# Mutating a minibinder against a Stenotrophomonas DUF4279 protein

Target, a DUF4279 domain-containing protein from Stenotrophomonas (possibly a single domain of it): MVDEYFTVSLRIWHPTLLGDAITGALCLTPEVSHSVGTQRTTPFGDPLEGLYRCTYWSFPLVEKTPGVFTDGLSELLRRIERYRGFFAQTALDGGRTELFVGVFKEDSVGFTLEPHVMIELASLSLELSVDIY

Starting design, a 93-residue minibinder: RLELEASYHRDFEKILASYDPEDFYLSKDSARENRKLRIQLFKLYIKIAEKLSETMSEEQIVEYFESLFDEIFEETPNASLETLIEILKKLAQ

A model of the two together, with the target as the first chain:
Amino acid sequence: MVDEYFTVSLRIWHPTLLGDAITGALCLTPEVSHSVGTQRTTPFGDPLEGLYRCTYWSFPLVEKTPGVFTDGLSELLRRIERYRGFFAQTALDGGRTELFVGVFKEDSVGFTLEPHVMIELASLSLELSVDIY
Amino acid sequence: RLELEASYHRDFEKILASYDPEDFYLSKDSARENRKLRIQLFKLYIKIAEKLSETMSEEQIVEYFESLFDEIFEETPNASLETLIEILKKLAQ
Repeated sequence: MVDEYFTVSLRIWHPTLLGDAITGALCLTPEVSHSVGTQRTTPFGDPLEGLYRCTYWSFPLVEKTPGVFTDGLSELLRRIERYRGFFAQTALDGGRTELFVGVFKEDSVGFTLEPHVMIELASLSLELSVDIY
Repeated sequence: RLELEASYHRDFEKILASYDPEDFYLSKDSARENRKLRIQLFKLYIKIAEKLSETMSEEQIVEYFESLFDEIFEETPNASLETLIEILKKLAQ
């Protein structure tokens, strides 16, 4: 019986770079992309009042997967290390890049972040954000 | 049930990000509170989705929530996470 699932998304907030520029730099088709200074809209493009105050960009790196997210984290980090320069520049520009982890569980859960994983996260300029449900 | 929650989470995050993206300039304390509210909101979302699943498909449930959020934000373009939670609490009852 599977008693735990997780997901991982790449999420970027950028104060000045537009969503299409992020898409172009990463060559990844985003799930959500809306650009600073543009009209707020619904997912289907209907207008909402106001402008986006920052660019938000997201991509689903790992879809729902049984187990504990840390088991594959080193391999995930190797998969995205090619973007290191972009993530570093995003941080220098005042933006944020995070691996966003959703944890879905039946009972109490725990995980370990080994030192080499923490070093690699920092070297990639990535925040690790974990929501546990 | 857990696999279903993981599936709905992606739709929930996409919907929420479209209407009320995380404020990049929030202080660390405000960001921490927003995380608590987002988690609470998702738990309500799932509670409602489970009730609806007795008569609706997953696609229909996602469409229900998209329509609901569209209506809320058309009336209240800057609806807060607290406002969304209040509305979903009533629907979950």

The site consisted of target strands and their flanking loops. Binder helix 1 ran from the target's Tyr5, Lys64 and Phe104 past Glu31 and Val32 toward Trp13. Helix 2 met target Asp131 and Tyr133, while helix 3 and the following loop approached the target loop bearing Arg40 and Phe44.

Every structure and outcome here reflects a prediction model's reading of the interface, not an experiment. Each variant was made from and compared with the reference, the best design up to that point.

## p.Pro21Gly and p.Phe42Leu

Combining p.Pro21Gly in helix 1 with p.Phe42Leu in helix 2 sharply decreased predicted affinity. Phe42 had rested against target Phe104 and Tyr133, whereas the smaller leucine reached only Tyr133. Gly21 grazed target His34 and Cys54, where proline had made no lasting contact. Reduced aromatic packing or a looser backbone could have been responsible, and neither mutation was kept.

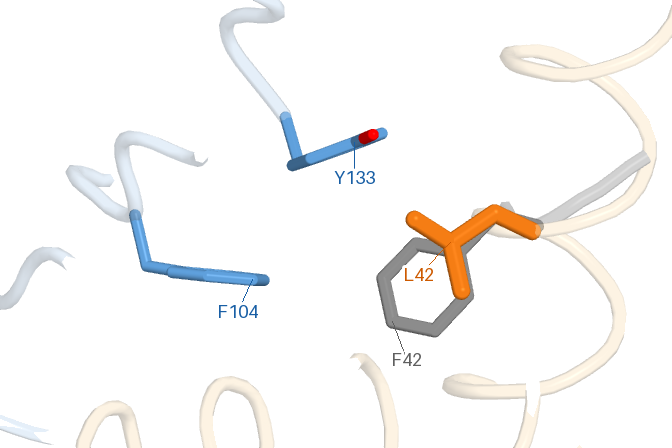
Binder p.Phe42Leu beside target Phe104 and Tyr133, with the old side chain gray, the new one orange and target residues blue. Here and below, any dashes link polar atoms that lie close in one sampled model; only those that persist from model to model count as bonds in the text.

## p.Glu66Lys and p.Asp70Ser

The helix 3 pair p.Glu66Lys and p.Asp70Ser was predicted to improve binding and became the reference. Lys66 added target Pro43 to the existing Phe44 contact. Ser70 settled against target Thr42 and Phe44, where aspartate had only brushed Thr42. Removing acidic groups plausibly suited a loop that carried its own Asp46, although the separate contributions were unresolved.

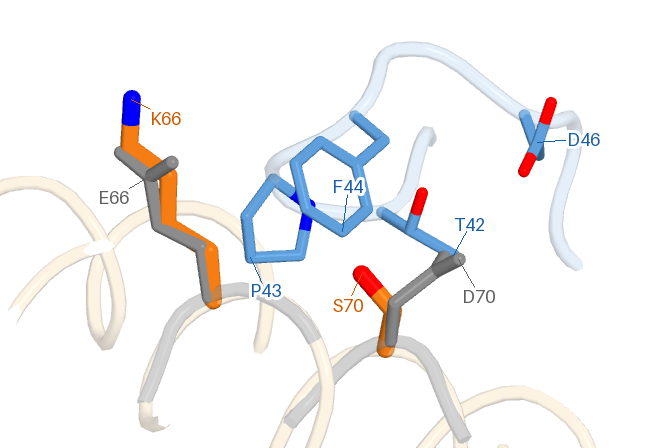
Binder p.Glu66Lys and p.Asp70Ser with target Thr42, Pro43, Phe44 and Asp46.

## p.Lys66Glu and p.Glu74Gln

Together, p.Lys66Glu and p.Glu74Gln in helix 3 left predicted affinity about unchanged. Glu66 gave up target Pro43. Gln74 removed a negative charge near target Asp46 but loosened the contact with Thr42. A loss and a gain may have cancelled, and the reference stood.

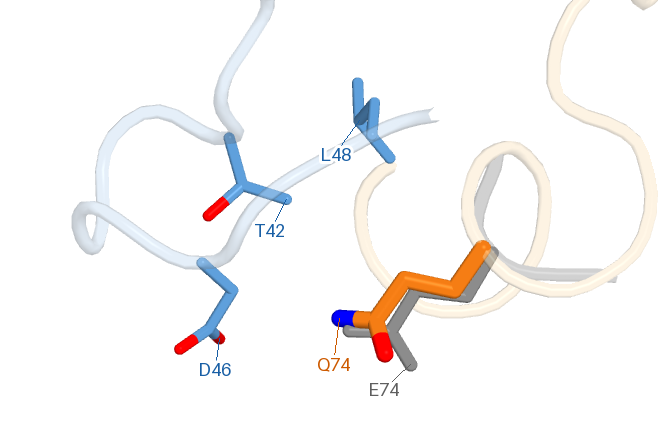
Binder p.Glu74Gln near target Thr42, Asp46 and Leu48.

## p.Leu2Pro

At the start of helix 1, p.Leu2Pro was predicted to be severely harmful. Leucine had touched target Asp3, Tyr5, Phe104, Lys105 and Glu106, but proline held none of them. The binder shifted, and its Glu3 and Ser7 lost their polar links to target Lys64. In this background leucine apparently secured the helix end, and it was retained.

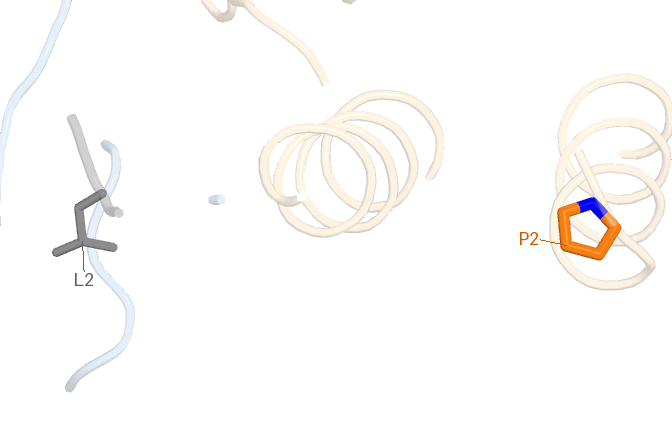
Binder p.Leu2Pro, with the earlier binder overlaid on the new pose and no target residue near enough to draw.

## p.Glu5Tyr and p.Glu22Tyr

The helix 1 mutations p.Glu5Tyr and p.Glu22Tyr were predicted to be harmless but brought no gain. Tyr5, like glutamate, only skimmed target Phe104. Tyr22 lay against target Arg53 without the former salt bridge, perhaps compensating because aromatic rings associate well with arginine. The reference was unchanged.

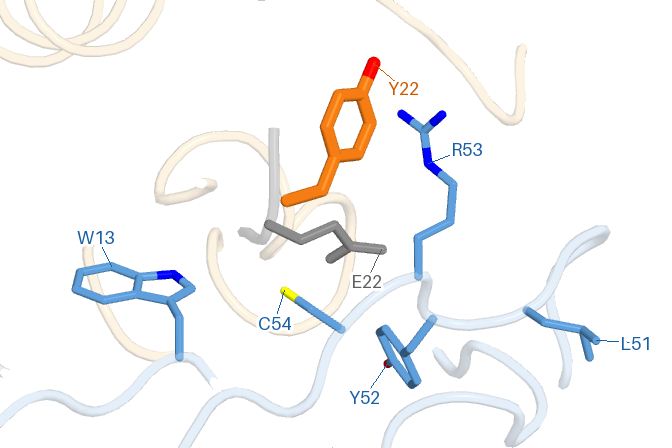
Binder p.Glu22Tyr among target Trp13, Leu51, Tyr52, Arg53 and Cys54.

## p.Tyr25Arg, p.Phe69Glu and p.Asn78Ser

A variant with p.Tyr25Arg in helix 1, p.Phe69Glu in helix 3 and p.Asn78Ser in the following loop underperformed badly in silico and was discarded. Neither residue at position 25 engaged the target steadily. Glu69 met target Phe44, while binder Ser70 lost both Thr42 and Phe44. Ser78 lacked asparagine's hydrogen bond to target Arg40. Disturbed packing along this target loop was a possible cause, but no single mutation could be blamed.

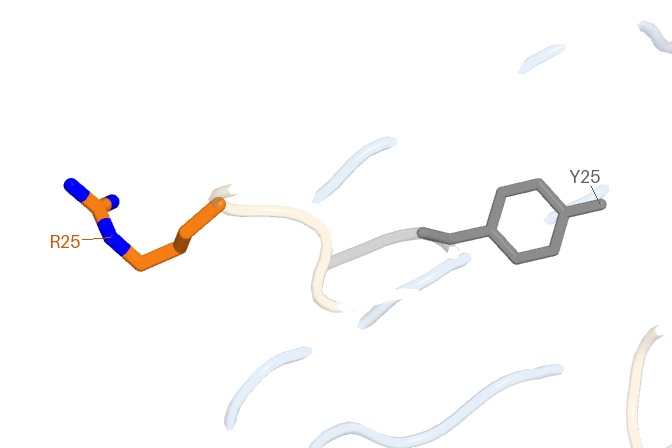
Binder p.Tyr25Arg, with the earlier binder overlaid on the new pose and no target residue within drawing range.

## p.Ser18Arg and p.Tyr25Gly

Predicted affinity held steady with p.Ser18Arg and p.Tyr25Gly in helix 1. Like serine, Arg18 hydrogen-bonded to target Thr41 and touched Pro43, though it lost Thr42. Gly25 formed a backbone hydrogen bond to target Arg96. The tyrosine ring, which had lacked a steady target partner, seemed dispensable here. The pair was not carried forward.

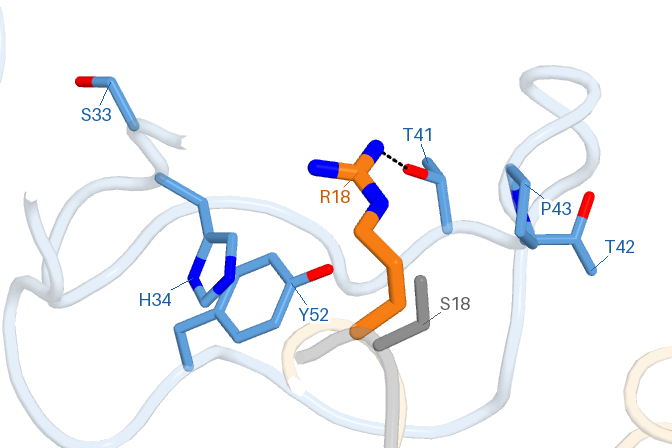
Binder p.Ser18Arg with target Ser33, His34, Thr41, Thr42, Pro43 and Tyr52.

## p.Glu13Leu and p.Arg35Met

Introducing p.Glu13Leu in helix 1 and p.Arg35Met in helix 2 was expected to reduce affinity greatly. Glu13 had formed a salt bridge with target Arg11 and touched Phe100. Arg35 had paired with target Asp131 and hydrogen-bonded to Ser129. Nonpolar side chains could not reproduce these polar bonds, which may explain why the variant could not be placed reliably on the target. Its own contacts were therefore unknown, and it was dropped.

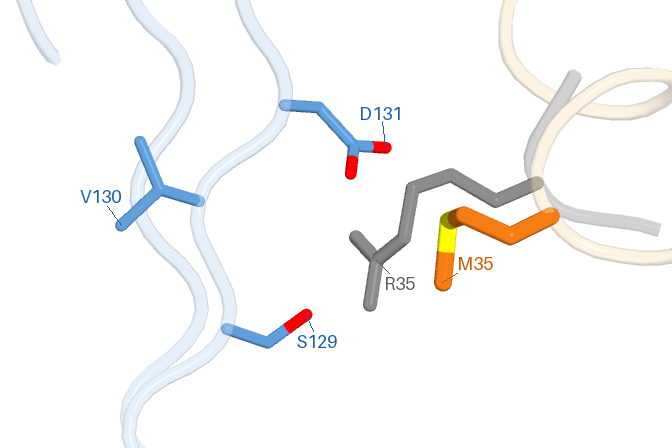
Binder p.Arg35Met near target Ser129, Val130 and Asp131, with the variant overlaid on the earlier pose.

## p.Leu2Pro, p.Pro21Ser and p.Tyr25Phe

The helix 1 combination p.Leu2Pro, p.Pro21Ser and p.Tyr25Phe outperformed the reference in silico and replaced it. This time Pro2 stayed against target Asp3, Phe104 and Lys105. Ser21 reached target Tyr56, and Phe25 engaged Arg53 and Cys54, where tyrosine had found no steady partner.

Binder Asp20 also gained a salt bridge to target Arg11 and a backbone hydrogen bond to Trp13. Proline lacks the amide hydrogen needed for regular helical bonding, so replacing Pro21 may have helped this segment reseat. Evidently the effect of Pro2 depended on its background.

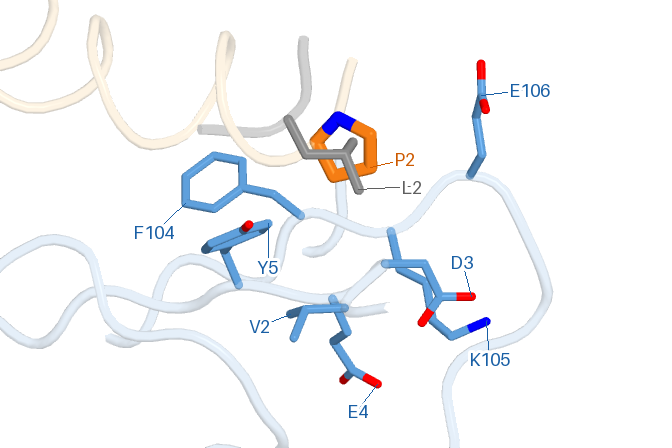
Binder p.Leu2Pro with target Val2, Asp3, Glu4, Tyr5, Phe104, Lys105 and Glu106.

## p.Ser70Lys

In helix 3, p.Ser70Lys made little difference to predicted affinity. Lysine preserved the contact with target Phe44 and added a salt bridge to Asp46. Surface ion pairs often barely repay the cost of displacing water, which could explain the flat result. Ser70 remained.

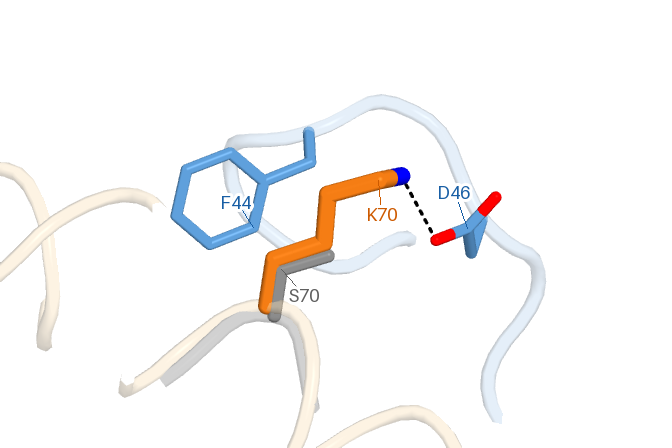
Binder p.Ser70Lys beside target Phe44 and Asp46.

## p.Pro2Leu

The reversion p.Pro2Leu in helix 1 was predicted to impair binding. Leucine regained target Tyr5 and Glu106, so local contacts did not explain the decline. Farther away, binder Phe73 lost target Thr42 and binder Asn78 lost a hydrogen bond to target Glu49. Proline may have suited the reseated helix better, and it stayed.

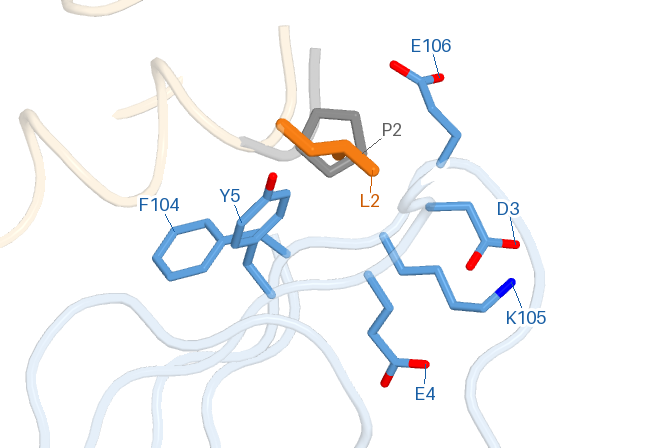
Binder p.Pro2Leu with target Asp3, Glu4, Tyr5, Phe104, Lys105 and Glu106.

## p.Ser21Pro and p.Phe25Met

With p.Ser21Pro and p.Phe25Met in helix 1, predicted affinity decreased. Pro21 touched target Tyr52 instead of Tyr56, and Met25 left Arg53 and Cys54, only brushing Trp13 and Arg96. Binder Asp20 lost its bonds to target Arg11 and Trp13. The segment appeared to slip back toward its earlier arrangement, and the pair was rejected.

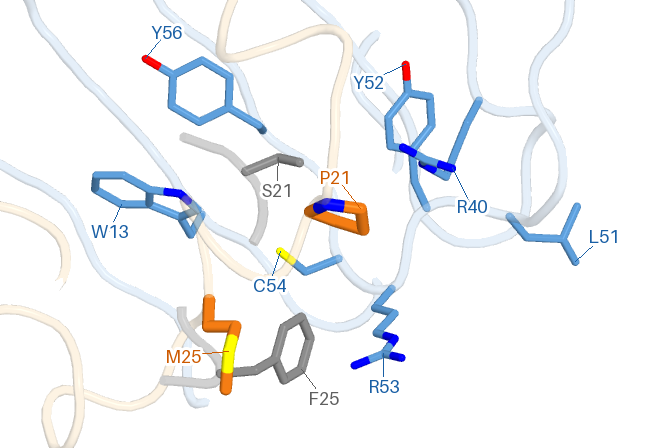
Binder p.Ser21Pro and p.Phe25Met with target Trp13, Arg40, Leu51, Tyr52, Arg53, Cys54 and Tyr56.

## p.Phe69Tyr

The helix 3 mutation p.Phe69Tyr was predicted to be neutral and was not adopted. Phenylalanine had only grazed target Phe44, and tyrosine made no persistent contact. The added hydroxyl apparently had little to offer at this marginal position.

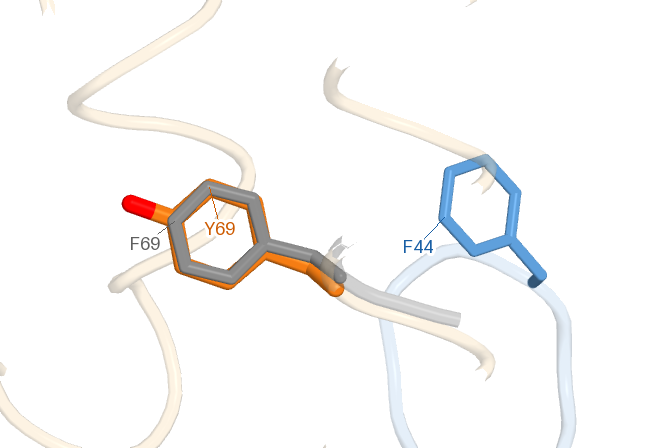
Binder p.Phe69Tyr near target Phe44.

## p.Ala17Val and p.Phe24Leu

Pairing p.Ala17Val with p.Phe24Leu in helix 1 was predicted to be harmful. Val17 touched target Tyr56 in place of Val32. Phe24 had nestled among target Trp13, Cys54, Gly95 and Arg96, all of which leucine lost, and the salt bridge from binder Asp20 to target Arg11 disappeared. The missing ring was a likely cause, though the bulkier valine could also have displaced the helix. Neither mutation was kept.

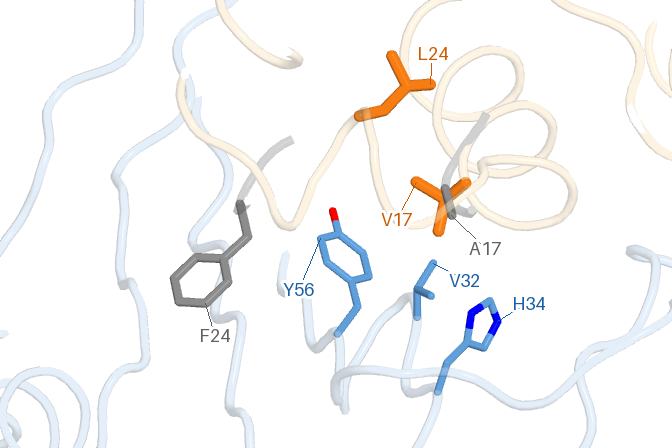
Binder p.Ala17Val and p.Phe24Leu with target Val32, His34 and Tyr56, the earlier binder overlaid on the new pose.

## p.Pro2Lys, p.Glu3Ala and p.Lys43Arg

The variant carrying p.Pro2Lys and p.Glu3Ala in helix 1 and p.Lys43Arg in helix 2 underperformed in silico. Lys2 lost target Asp3 but reached Glu106 and the backbone of Tyr133. Ala3 still touched target Tyr5, yet could form neither glutamate's hydrogen bond to it nor the salt bridge to Lys64. Arg43 lay more loosely against target Tyr133 than lysine had. These losses plausibly outweighed the gains, and the reference stood.

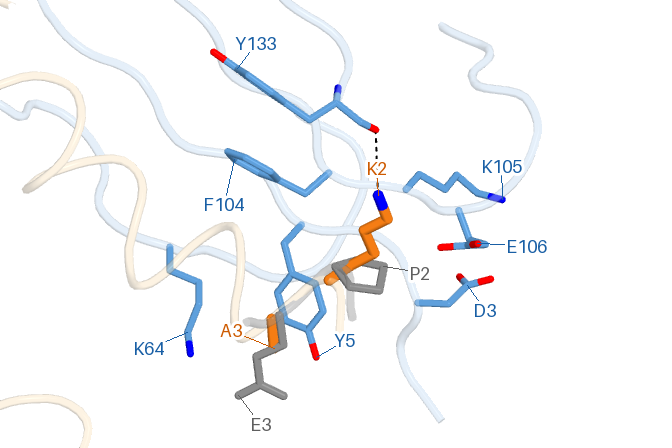
Binder p.Pro2Lys and p.Glu3Ala with target Asp3, Tyr5, Lys64, Phe104, Lys105, Glu106 and Tyr133.

## p.Ser21Ala

On its own, p.Ser21Ala in helix 1 was predicted to be harmless, with no clear benefit. Alanine maintained the contact with target Tyr56 and made a backbone hydrogen bond to Trp13. The serine hydroxyl thus seemed unnecessary, although Ser21 stayed in the reference.

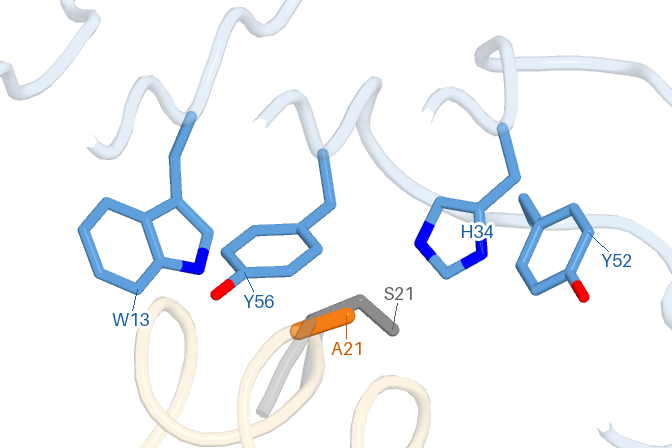
Binder p.Ser21Ala with target Trp13, His34, Tyr52 and Tyr56.

## p.Pro2Asn, p.Glu22Met and p.Phe25Tyr

Together, p.Pro2Asn, p.Glu22Met and p.Phe25Tyr in helix 1 were expected to reduce affinity. Asn2 kept proline's partners, adding target Tyr5 and a hydrogen bond to the Asp3 backbone. Met22 touched target Arg53 without a salt bridge, and Tyr25 retained Cys54 but lost Arg53. Binder Asp20 again parted from target Arg11 and Trp13, suggesting a weakened hold on that region. The variant was set aside.

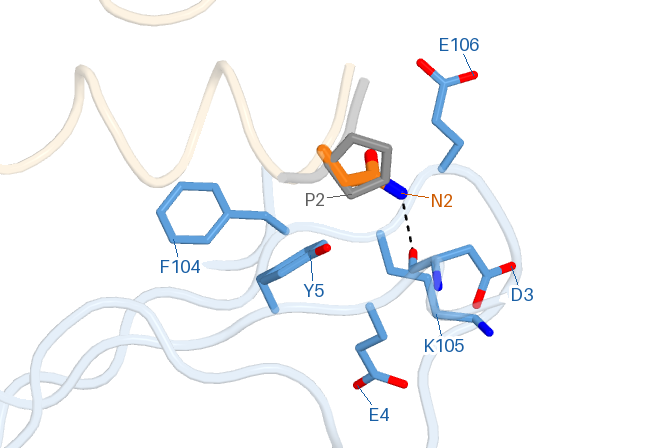
Binder p.Pro2Asn with target Asp3, Glu4, Tyr5, Phe104, Lys105 and Glu106.

## p.Glu74Lys

Predicted affinity increased with p.Glu74Lys in helix 3, and this variant became the reference. Glutamate had made no steady contact, whereas lysine lay against target Asp46 and formed a salt bridge. Unlike p.Ser70Lys, this mutation also removed a negative charge from the vicinity of Asp46. Doing both may explain the benefit, since the earlier variant with uncharged Gln74, alongside Glu66, had shown none.

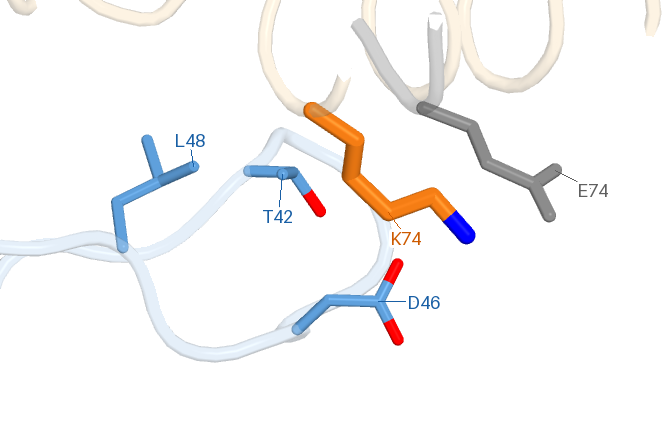
Binder p.Glu74Lys with target Thr42, Asp46 and Leu48.

## p.Phe24Pro and p.Ser67Ala

Combining p.Phe24Pro in helix 1 with p.Ser67Ala in helix 3 was predicted to impair binding, and neither was retained. Ala67 touched target Phe44 as serine had. Pro24 kept target Trp13, Cys54 and Arg96 and added a backbone hydrogen bond to Arg96, but lost Pro15 and Gly95. Binder Asp20 also lost its bonds to target Arg11 and Trp13. Position 24 was the likelier cause, though it was not tested alone.

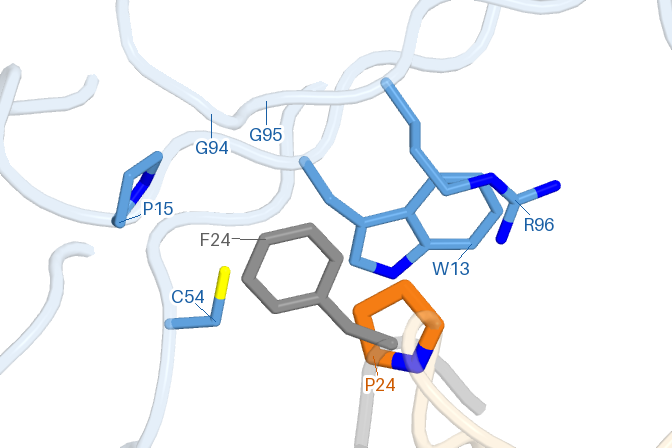
Binder p.Phe24Pro among target Trp13, Pro15, Cys54, Gly94, Gly95 and Arg96.

## The final design

The best design carried p.Leu2Pro, p.Pro21Ser, p.Tyr25Phe, p.Glu66Lys, p.Asp70Ser and p.Glu74Lys. It far outperformed the starting design in silico, and its interface was predicted with confidence.

Final sequence: RPELEASYHRDFEKILASYDSEDFFLSKDSARENRKLRIQLFKLYIKIAEKLSETMSEEQIVEYFKSLFSEIFKETPNASLETLIEILKKLAQ

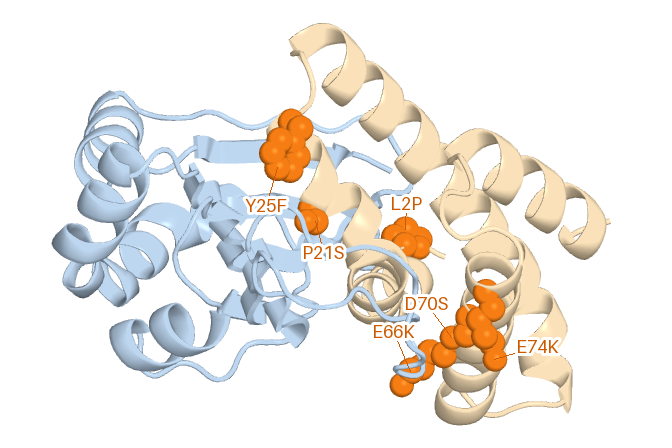
The whole final complex, with the target pale blue, the binder pale orange and side chains that differ from the start as orange spheres.

## What the predictions favored against this target

The predictions favored aromatic binder residues at separate patches: Phe24 beside target Trp13 and Arg96, Phe25 against Arg53 and Cys54, and Phe42 against Phe104 and Tyr133. A small residue at binder position 21, serine or alanine, suited target Tyr56 and accompanied the salt bridge from binder Asp20 to target Arg11. Every variant that broke this bridge underperformed in silico.

Complementary charges were also favored, with binder Glu3 facing target Lys64, binder Arg35 facing target Asp131, and binder Lys74 facing target Asp46. Along helix 3, lysine at position 66 and serine or lysine at 70 fitted the target's Phe44 loop. Binder His9 and Arg10 contacted the target in both the starting and final designs but were never varied.

The predictions argued against acidic residues near target Asp46, nonaromatic replacements for binder Phe24 or Phe42, and making binder Glu13 and Arg35 both nonpolar. Most of this evidence came from combined mutations, so individual preferences remained inferences. Proline at binder position 2 was favored only alongside Ser21 and Phe25, a reason to reassess any mutation when its background changes.